# Mutating an antibody Fv against protein YxiB

Target, protein YxiB from Bacilli: MHSEMLLHSVKADLHEKQEQIHQLKRVLHEIRQIKHDFSEAQHLIHRPHLNREAWRGTHAERFEDIREGMNKAYQQIKSDQVSGIIESIEGKIHSLEGDVYSIRRQITRIEHEIEKEKHKK

Starting Fv, with heavy (HC) and light (LC) chains each numbered sequentially: VH: QVQLVESGGGVVRPGRSLRLSCAASGFTFSSSDMNWVRQAPGKGLEWVAYINYDGSVKYYRDSVKGRFTISRDDSKNTLYLQMNSLRTEDTAVYYCARADDGYDDSDYHNWGMDVWGLGTTVTVSS VL: DIVMTQSPLSLSVTPGEPASISCRSSQSLSQKYSNKDLDWYLQKPGHSPQLLIYLADIRYSGVPDRFSGSGSGTEYTLKISRVEAEDVGVYYCMQGLQFPLTFGQGTKLEIK

Predicted starting complex, target first:
Amino acid sequence: MHSEMLLHSVKADLHEKQEQIHQLKRVLHEIRQIKHDFSEAQHLIHRPHLNREAWRGTHAERFEDIREGMNKAYQQIKSDQVSGIIESIEGKIHSLEGDVYSIRRQITRIEHEIEKEKHKK
Amino acid sequence: QVQLVESGGGVVRPGRSLRLSCAASGFTFSSSDMNWVRQAPGKGLEWVAYINYDGSVKYYRDSVKGRFTISRDDSKNTLYLQMNSLRTEDTAVYYCARADDGYDDSDYHNWGMDVWGLGTTVTVSS
Amino acid sequence: DIVMTQSPLSLSVTPGEPASISCRSSQSLSQKYSNKDLDWYLQKPGHSPQLLIYLADIRYSGVPDRFSGSGSGTEYTLKISRVEAEDVGVYYCMQGLQFPLTFGQGTKLEIK
């Protein structure tokens, strides 16, 4: 009786963990796509290409300074912020996968106890 | 008969690659978790890698992370270990081992490593 | 990583006498979602390892009832009530609580 009630509860916990992993993997996929799209858009910082013969003087120097600043901000967002979020989600998924492994081992003991009670000698 | 047979071991120089195979028979391979465990000459057992029944979960010991890849092909009933950038300390007998919970509902339990192969020897020497 | 420490590392036993092998973990194997998450393996000379006991105290199918396991928390024991010649080999404990899975260093059992 209580072993079978415990089994039901633990299997519900297992299902919940597996659903959390599923949702985090979906989020992770989307964030990786965002990082990729952000990286591809980084090339737009270098457009239009400034030809030294066509662009000269103080305005050209200021435009290149702005462009360099934009490139640095892009790298900081990509490497410090988005990559950090990816790493955090990957770590949480890894931890949840370990919990699933442990829960499956606990279920094994509970099922053994139920089977043992059914075959009382 | 439940059986695991490893192959693909050999003698290689450091920095080279090997792919180990583990052929499974006599049970539902696609319902079983699998492990690779190694044993250096004269030493104890050392767990290397784990893959769950559907291949969605993989774990590695730290010393092989990034160099070794565990995988499975359920259509061929075969477990693999791709070993890249081999080092002398990877020298060992490599066993595949089934962590089977029976035929019922493999999502819910794990009995430990109940079936082991005979092992395949990997020697990494310069 | 959970460190598993076996004692003794070597054991010489007269046939028919009992044997006892201890395994200590660096942290409790009854935490999170698992309880007594320790397995025992035997590697006979020239053979692959074989499962004896799982989850500290459950005998695997076909294992003689002279083998028994006990323990909790950080301390676990494998007992052989009457050692036979076929019991010779190296005994390993392994924790299954968390990755990486880790073995003890092994206990070699010999017949006197």

Every structure and effect reported here was computed by a predictive model, not measured.

1. Following LC K36W and D37Y in CDR-L1, the modelled complex was far less stable. LC D37 had formed a salt bridge with target R105, while LC K36 had only grazed target R109. The variant could not be placed reliably, so the loss of the acid was only a suspected cause. The starting design remained the running best.

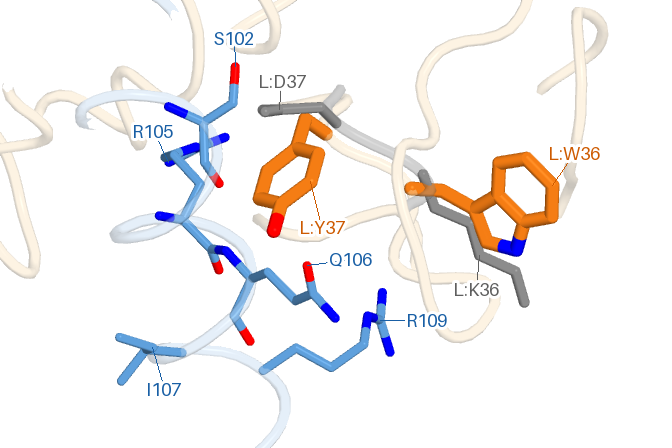
LC D37Y and K36W overlaid on the earlier pose, with old side chains gray, new ones orange and target S102, R105, Q106, I107 and R109 blue. The close-ups each come from a single predicted structure, whose polar contacts are dashed; only those that persist from model to model count as bonds in the text.

2. Basically, LC G96S and F99M in CDR-L3 pushed predicted binding sharply downward, and both were dropped. LC F99 had rested against target Y101, and LC G96 had brushed target Y101 and R105. Losing an aromatic partner or crowding the glycine's space may have hurt, but there was no trustworthy structure to check.

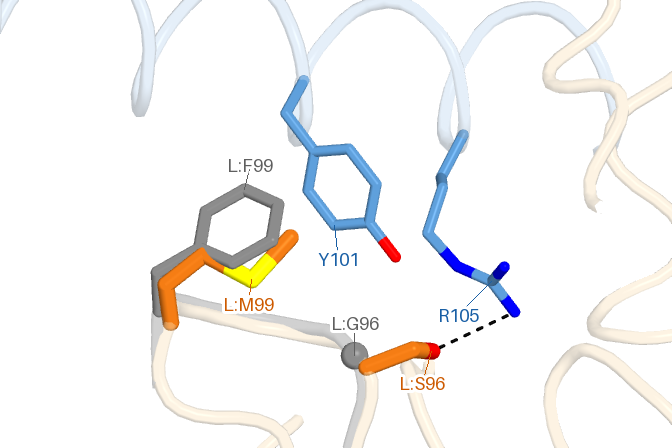
LC G96S and F99M with target Y101 and R105.

3. Judged against the running best, the variant with HC Y53F and LC Y33I had a firmer predicted hold and took its place. In CDR-L1, the isoleucine still touched target I103 but gave up the tyrosine's contacts with target K17, D99 and S102. HC position 53, in CDR-H2, went from marginal contact to nothing persistent. These losses did not explain the gain.

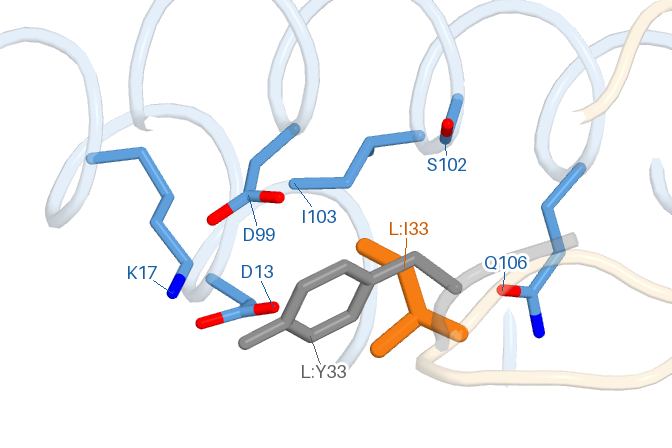
LC Y33I with target K17, D99, S102 and I103.

4. In the presence of HC Y59M and D101N, predicted binding appeared enhanced, and both were carried forward. In CDR-H2, methionine preserved packing against target H94 and E97 without the tyrosine's hydrogen bonds to the target backbone. In CDR-H3, asparagine hydrogen-bonded to target R104, where aspartate had found no lasting partner. Either mutation may have helped, even though HC W111 slipped off target T108.

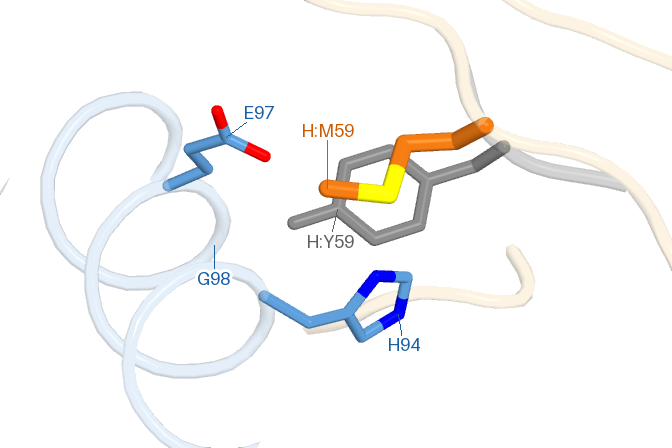
HC Y59M with target H94, E97 and G98.

5. For the LC L29R and K32Y variant, predicted binding improved, making it the running best. LC K32, originally paired with target D99, had by now lost steady contact. The tyrosine nestled against target V10, D13 and I103, hydrogen-bonded to that aspartate and made a backbone hydrogen bond with target Q106. LC K36 also settled against target R109, while LC position 29 stayed disengaged. A ring spanning two target helices was a plausible benefit, though it was not tested alone.

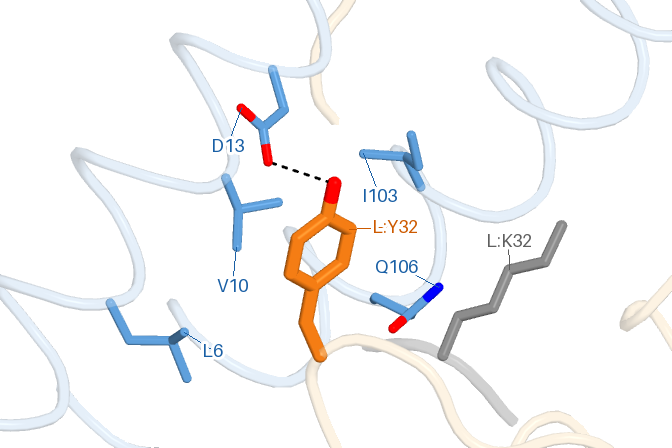
LC K32Y, with the old binder overlaid on the new pose, beside target V10, D13, I103 and Q106.

6. Following HC H109S and N110A in CDR-H3, the modelled complex was about equally stable, and the running best stood. Serine lost the histidine's hydrogen bonds to target R104 and E111. Alanine retained the backbone hydrogen bonds with target R105 and T108, and HC Y108 gained one with target T108. This stretch seemed to rely more on its backbone than on its side chains.

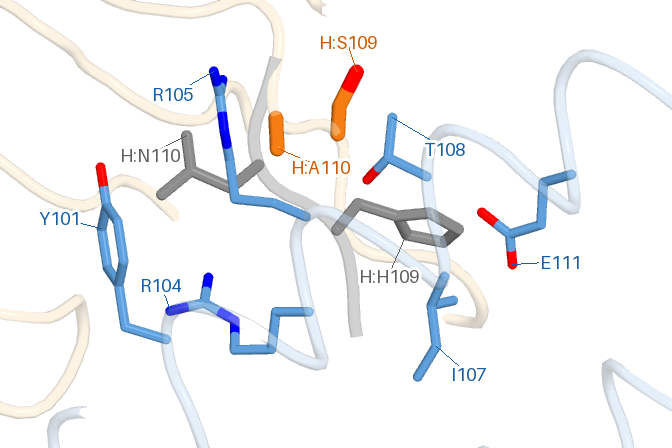
HC H109S and N110A with target R104, R105, T108 and E111.

7. Basically, HC D107A and LC L55R drove computed binding steeply downward and were discarded. HC D107 had made a backbone hydrogen bond with target R104, and LC L55, in CDR-L2, had lain against target R105, T108 and R109. Another arginine there may have been repelled, although the variant gave no dependable pose.

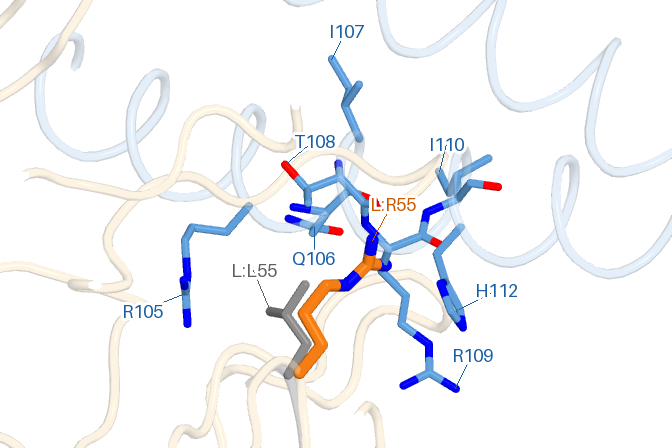
LC L55R overlaid on the earlier pose, with target R105, T108, R109 and H112.

8. Judged against the running best, the HC H109K and N110Q variant's predicted hold was neither firmer nor looser, so it was not adopted. Lysine formed a salt bridge with target E111, and glutamine added packing against target R104, with the backbone hydrogen bonds preserved. The new charge pair may have merely repaid the cost of ordering and desolvating longer side chains.

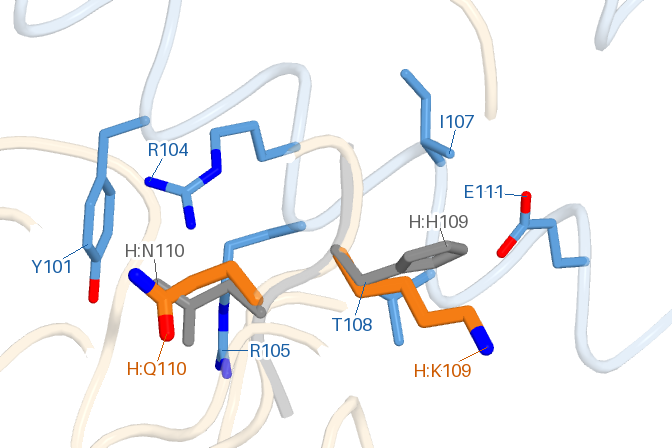
HC H109K and N110Q with target Y101, R104, R105, T108 and E111.

9. In the presence of LC Q31D and Y32E, modelled binding appeared diminished, and neither was kept. LC Q31's hydrogen bond to target Q106 vanished along with all the tyrosine's contacts, and neither acid found a steady partner. Glutamate probably suited hydrophobic target V10 and I103, and acidic target D13, poorly. New packing by LC I33 and S34 did not make up the difference.

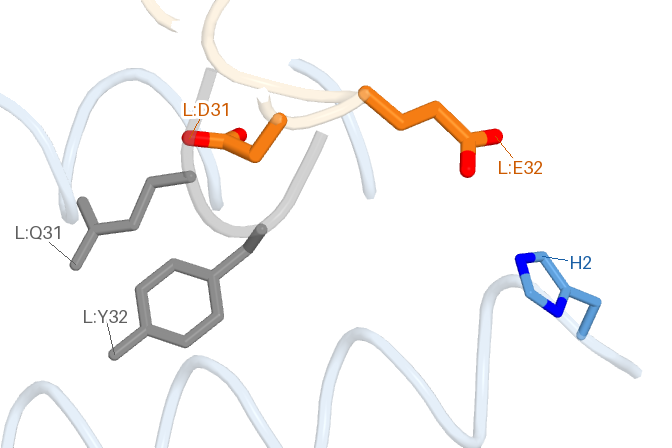
LC Q31D and Y32E, with the old binder overlaid on the new pose and target residue H2 drawn.

10. For the LC I33H and D37E variant, predicted binding deteriorated, leaving the running best in place. LC I33 had by this stage lain against target Q106, R109 and I110, and histidine held none of them. Glutamate kept the charge of LC D37 but lost its salt bridge to target R105. LC Q31 and Y32 also lost their hydrogen bonds to target Q106, suggesting a wider disturbance of CDR-L1.

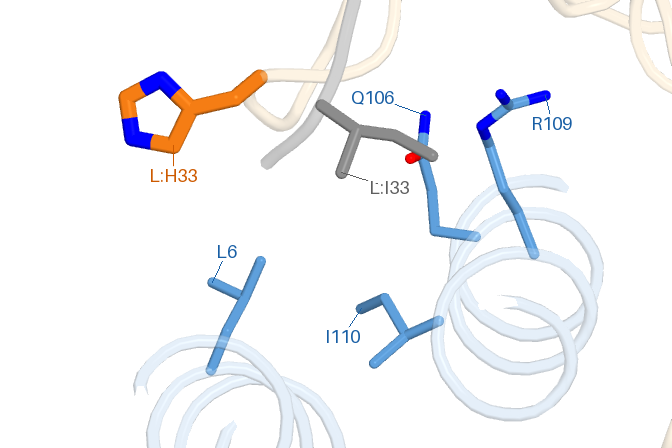
LC I33H with target L6, Q106, R109 and I110.

11. Following LC L55H and F99Y, the complex was predicted to be much less stable, and the pair was rejected. A polar ring replaced the leucine beside target R105, T108 and R109, and a hydroxyl was added to the ring that had met target G98 and Y101. Either could have spoiled a close fit, but the pose was too uncertain to tell.

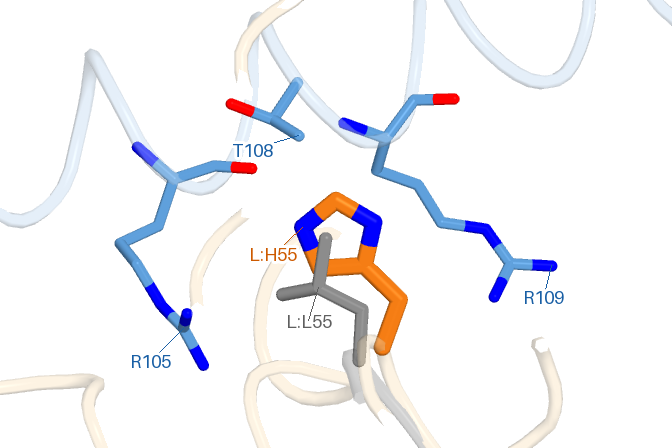
LC L55H overlaid on the earlier pose, with target R105, T108 and R109.

12. Basically, HC Y103K and LC L55W pushed expected binding downward and were set aside. HC position 103, in CDR-H3, had no stable contact before or after. Tryptophan still leaned on target R109 but lost the backbone hydrogen bond there and the packing against target R105 and T108. LC F99 also left target G98. The indole was perhaps too bulky for the leucine's niche.

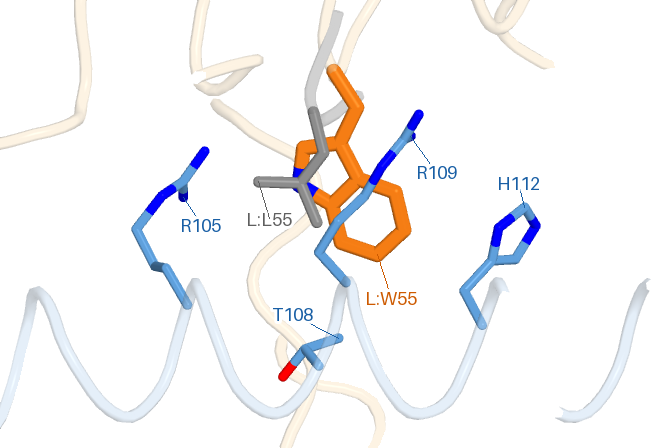
LC L55W with target R105, T108, R109 and H112.

13. Judged against the running best, the variant with HC H109F and LC I33E had a looser predicted hold and was dropped. Phenylalanine only skimmed target T108, and glutamate lost all the isoleucine's packing. Hydrogen bonds from HC Y50 to target R104 and from LC Q31 and Y32 to target Q106 disappeared too. Since HC position 109 had tolerated other residues, the glutamate was the likelier cause.

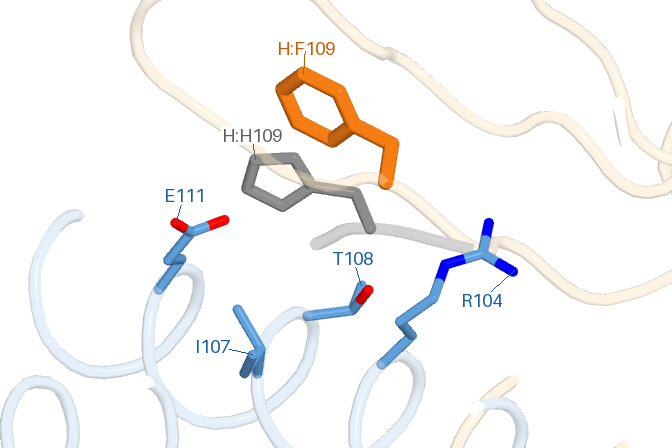
HC H109F with target R104, I107, T108 and E111.

14. In the presence of HC Y50H and LC D37E, computed binding appeared diminished, so the running best stayed. In CDR-H2, histidine still met target Y101 but lacked the tyrosine's hydrogen bond to target R104, which HC Y103 now engaged. Glutamate hydrogen-bonded to target S102 and again made no salt bridge with target R105, suggesting that the acid's length mattered. HC H109 and N110 also lost backbone hydrogen bonds to these arginines.

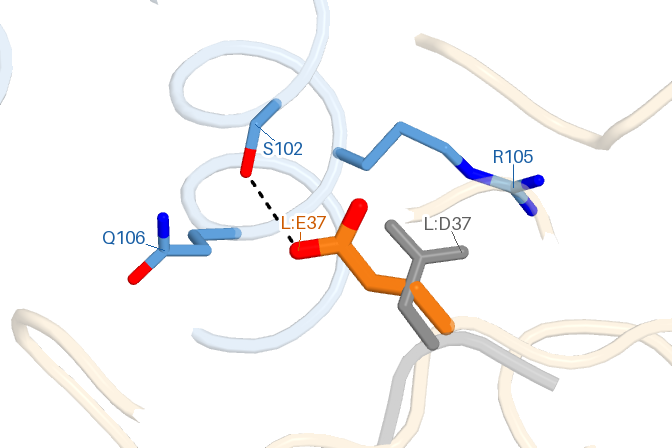
LC D37E with target S102, R105 and Q106.

15. For the HC D107T and H109S variant, predicted binding persisted essentially unchanged, and neither mutation was taken forward. Both positions kept their backbone hydrogen bonds with target R104, serine this time reached target E111, and HC Y108 gained a hydrogen bond to target H15. The charge of HC D107 therefore seemed dispensable.

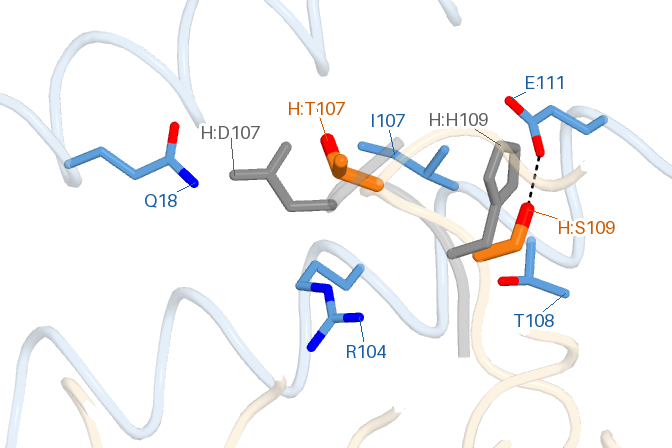
HC D107T and H109S with target Q18, R104, T108 and E111.

16. Following HC G112A and LC Q31S, the modelled complex was about as stable as before, and the running best was retained. Serine preserved the glutamine's hydrogen bond to target Q106, so a smaller polar group apparently sufficed. In CDR-H3, alanine only grazed target R105, as glycine had, though HC N110 lost its backbone hydrogen bond to that arginine.

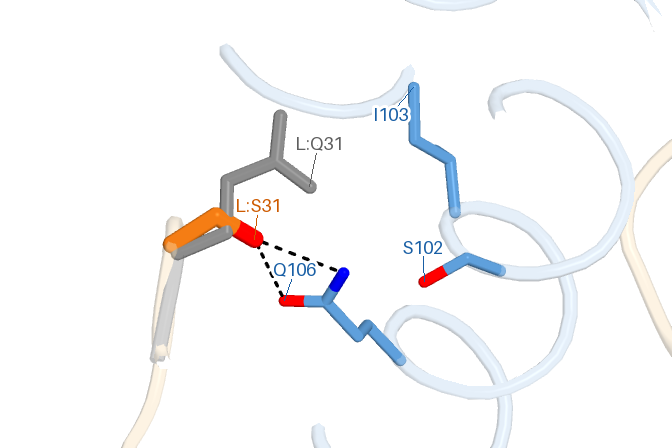
LC Q31S with target S102, I103 and Q106.

The overall best was variant 5, carrying HC Y53F, Y59M and D101N with LC L29R, K32Y and Y33I. It was predicted to bind far better than the starting design. Its interface was modelled with confidence, although the earlier hydrogen bond from HC N101 no longer featured.

Final sequence: VH: QVQLVESGGGVVRPGRSLRLSCAASGFTFSSSDMNWVRQAPGKGLEWVAYINFDGSVKMYRDSVKGRFTISRDDSKNTLYLQMNSLRTEDTAVYYCARADNGYDDSDYHNWGMDVWGLGTTVTVSS VL: DIVMTQSPLSLSVTPGEPASISCRSSQSRSQYISNKDLDWYLQKPGHSPQLLIYLADIRYSGVPDRFSGSGSGTEYTLKISRVEAEDVGVYYCMQGLQFPLTFGQGTKLEIK

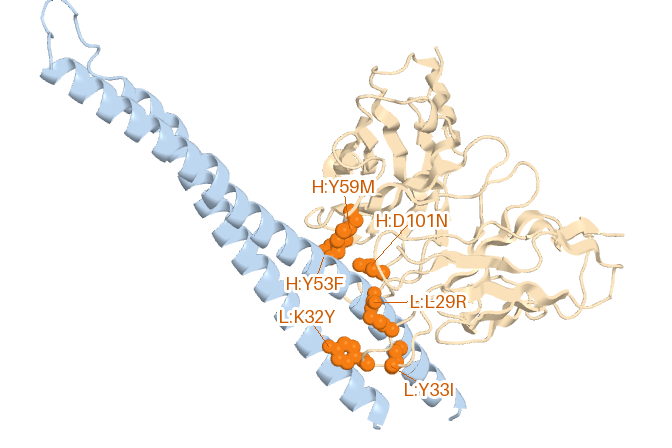
The whole final complex, with the target pale blue, the binder pale orange and the mutated side chains as orange spheres.

The predictions favored a binder that complemented the target's arginine-rich helix. Aspartates supplied the charge: HC D33 for target R104, LC D37 and D39 for target R105, and LC D57 for target R109. Aromatic and aliphatic side chains supplied the packing, with HC Y50, LC F99 and LC L101 around target Y101, HC Y108 against target L14 and I107, and a leucine at LC 55. In CDR-L1, the preferred combination was a hydrogen-bonding residue at LC 31, tyrosine at LC 32 and isoleucine at LC 33. HC 107, 109 and 110 accepted several side chains without gain.

The predictions disfavored basic or bulky rings and chains at LC 55, acids at LC 32 or 33, histidine at LC 33, and replacing LC F99 or LC D37, even with close relatives. Because the mutations came in pairs, each of these single-position preferences remained an inference.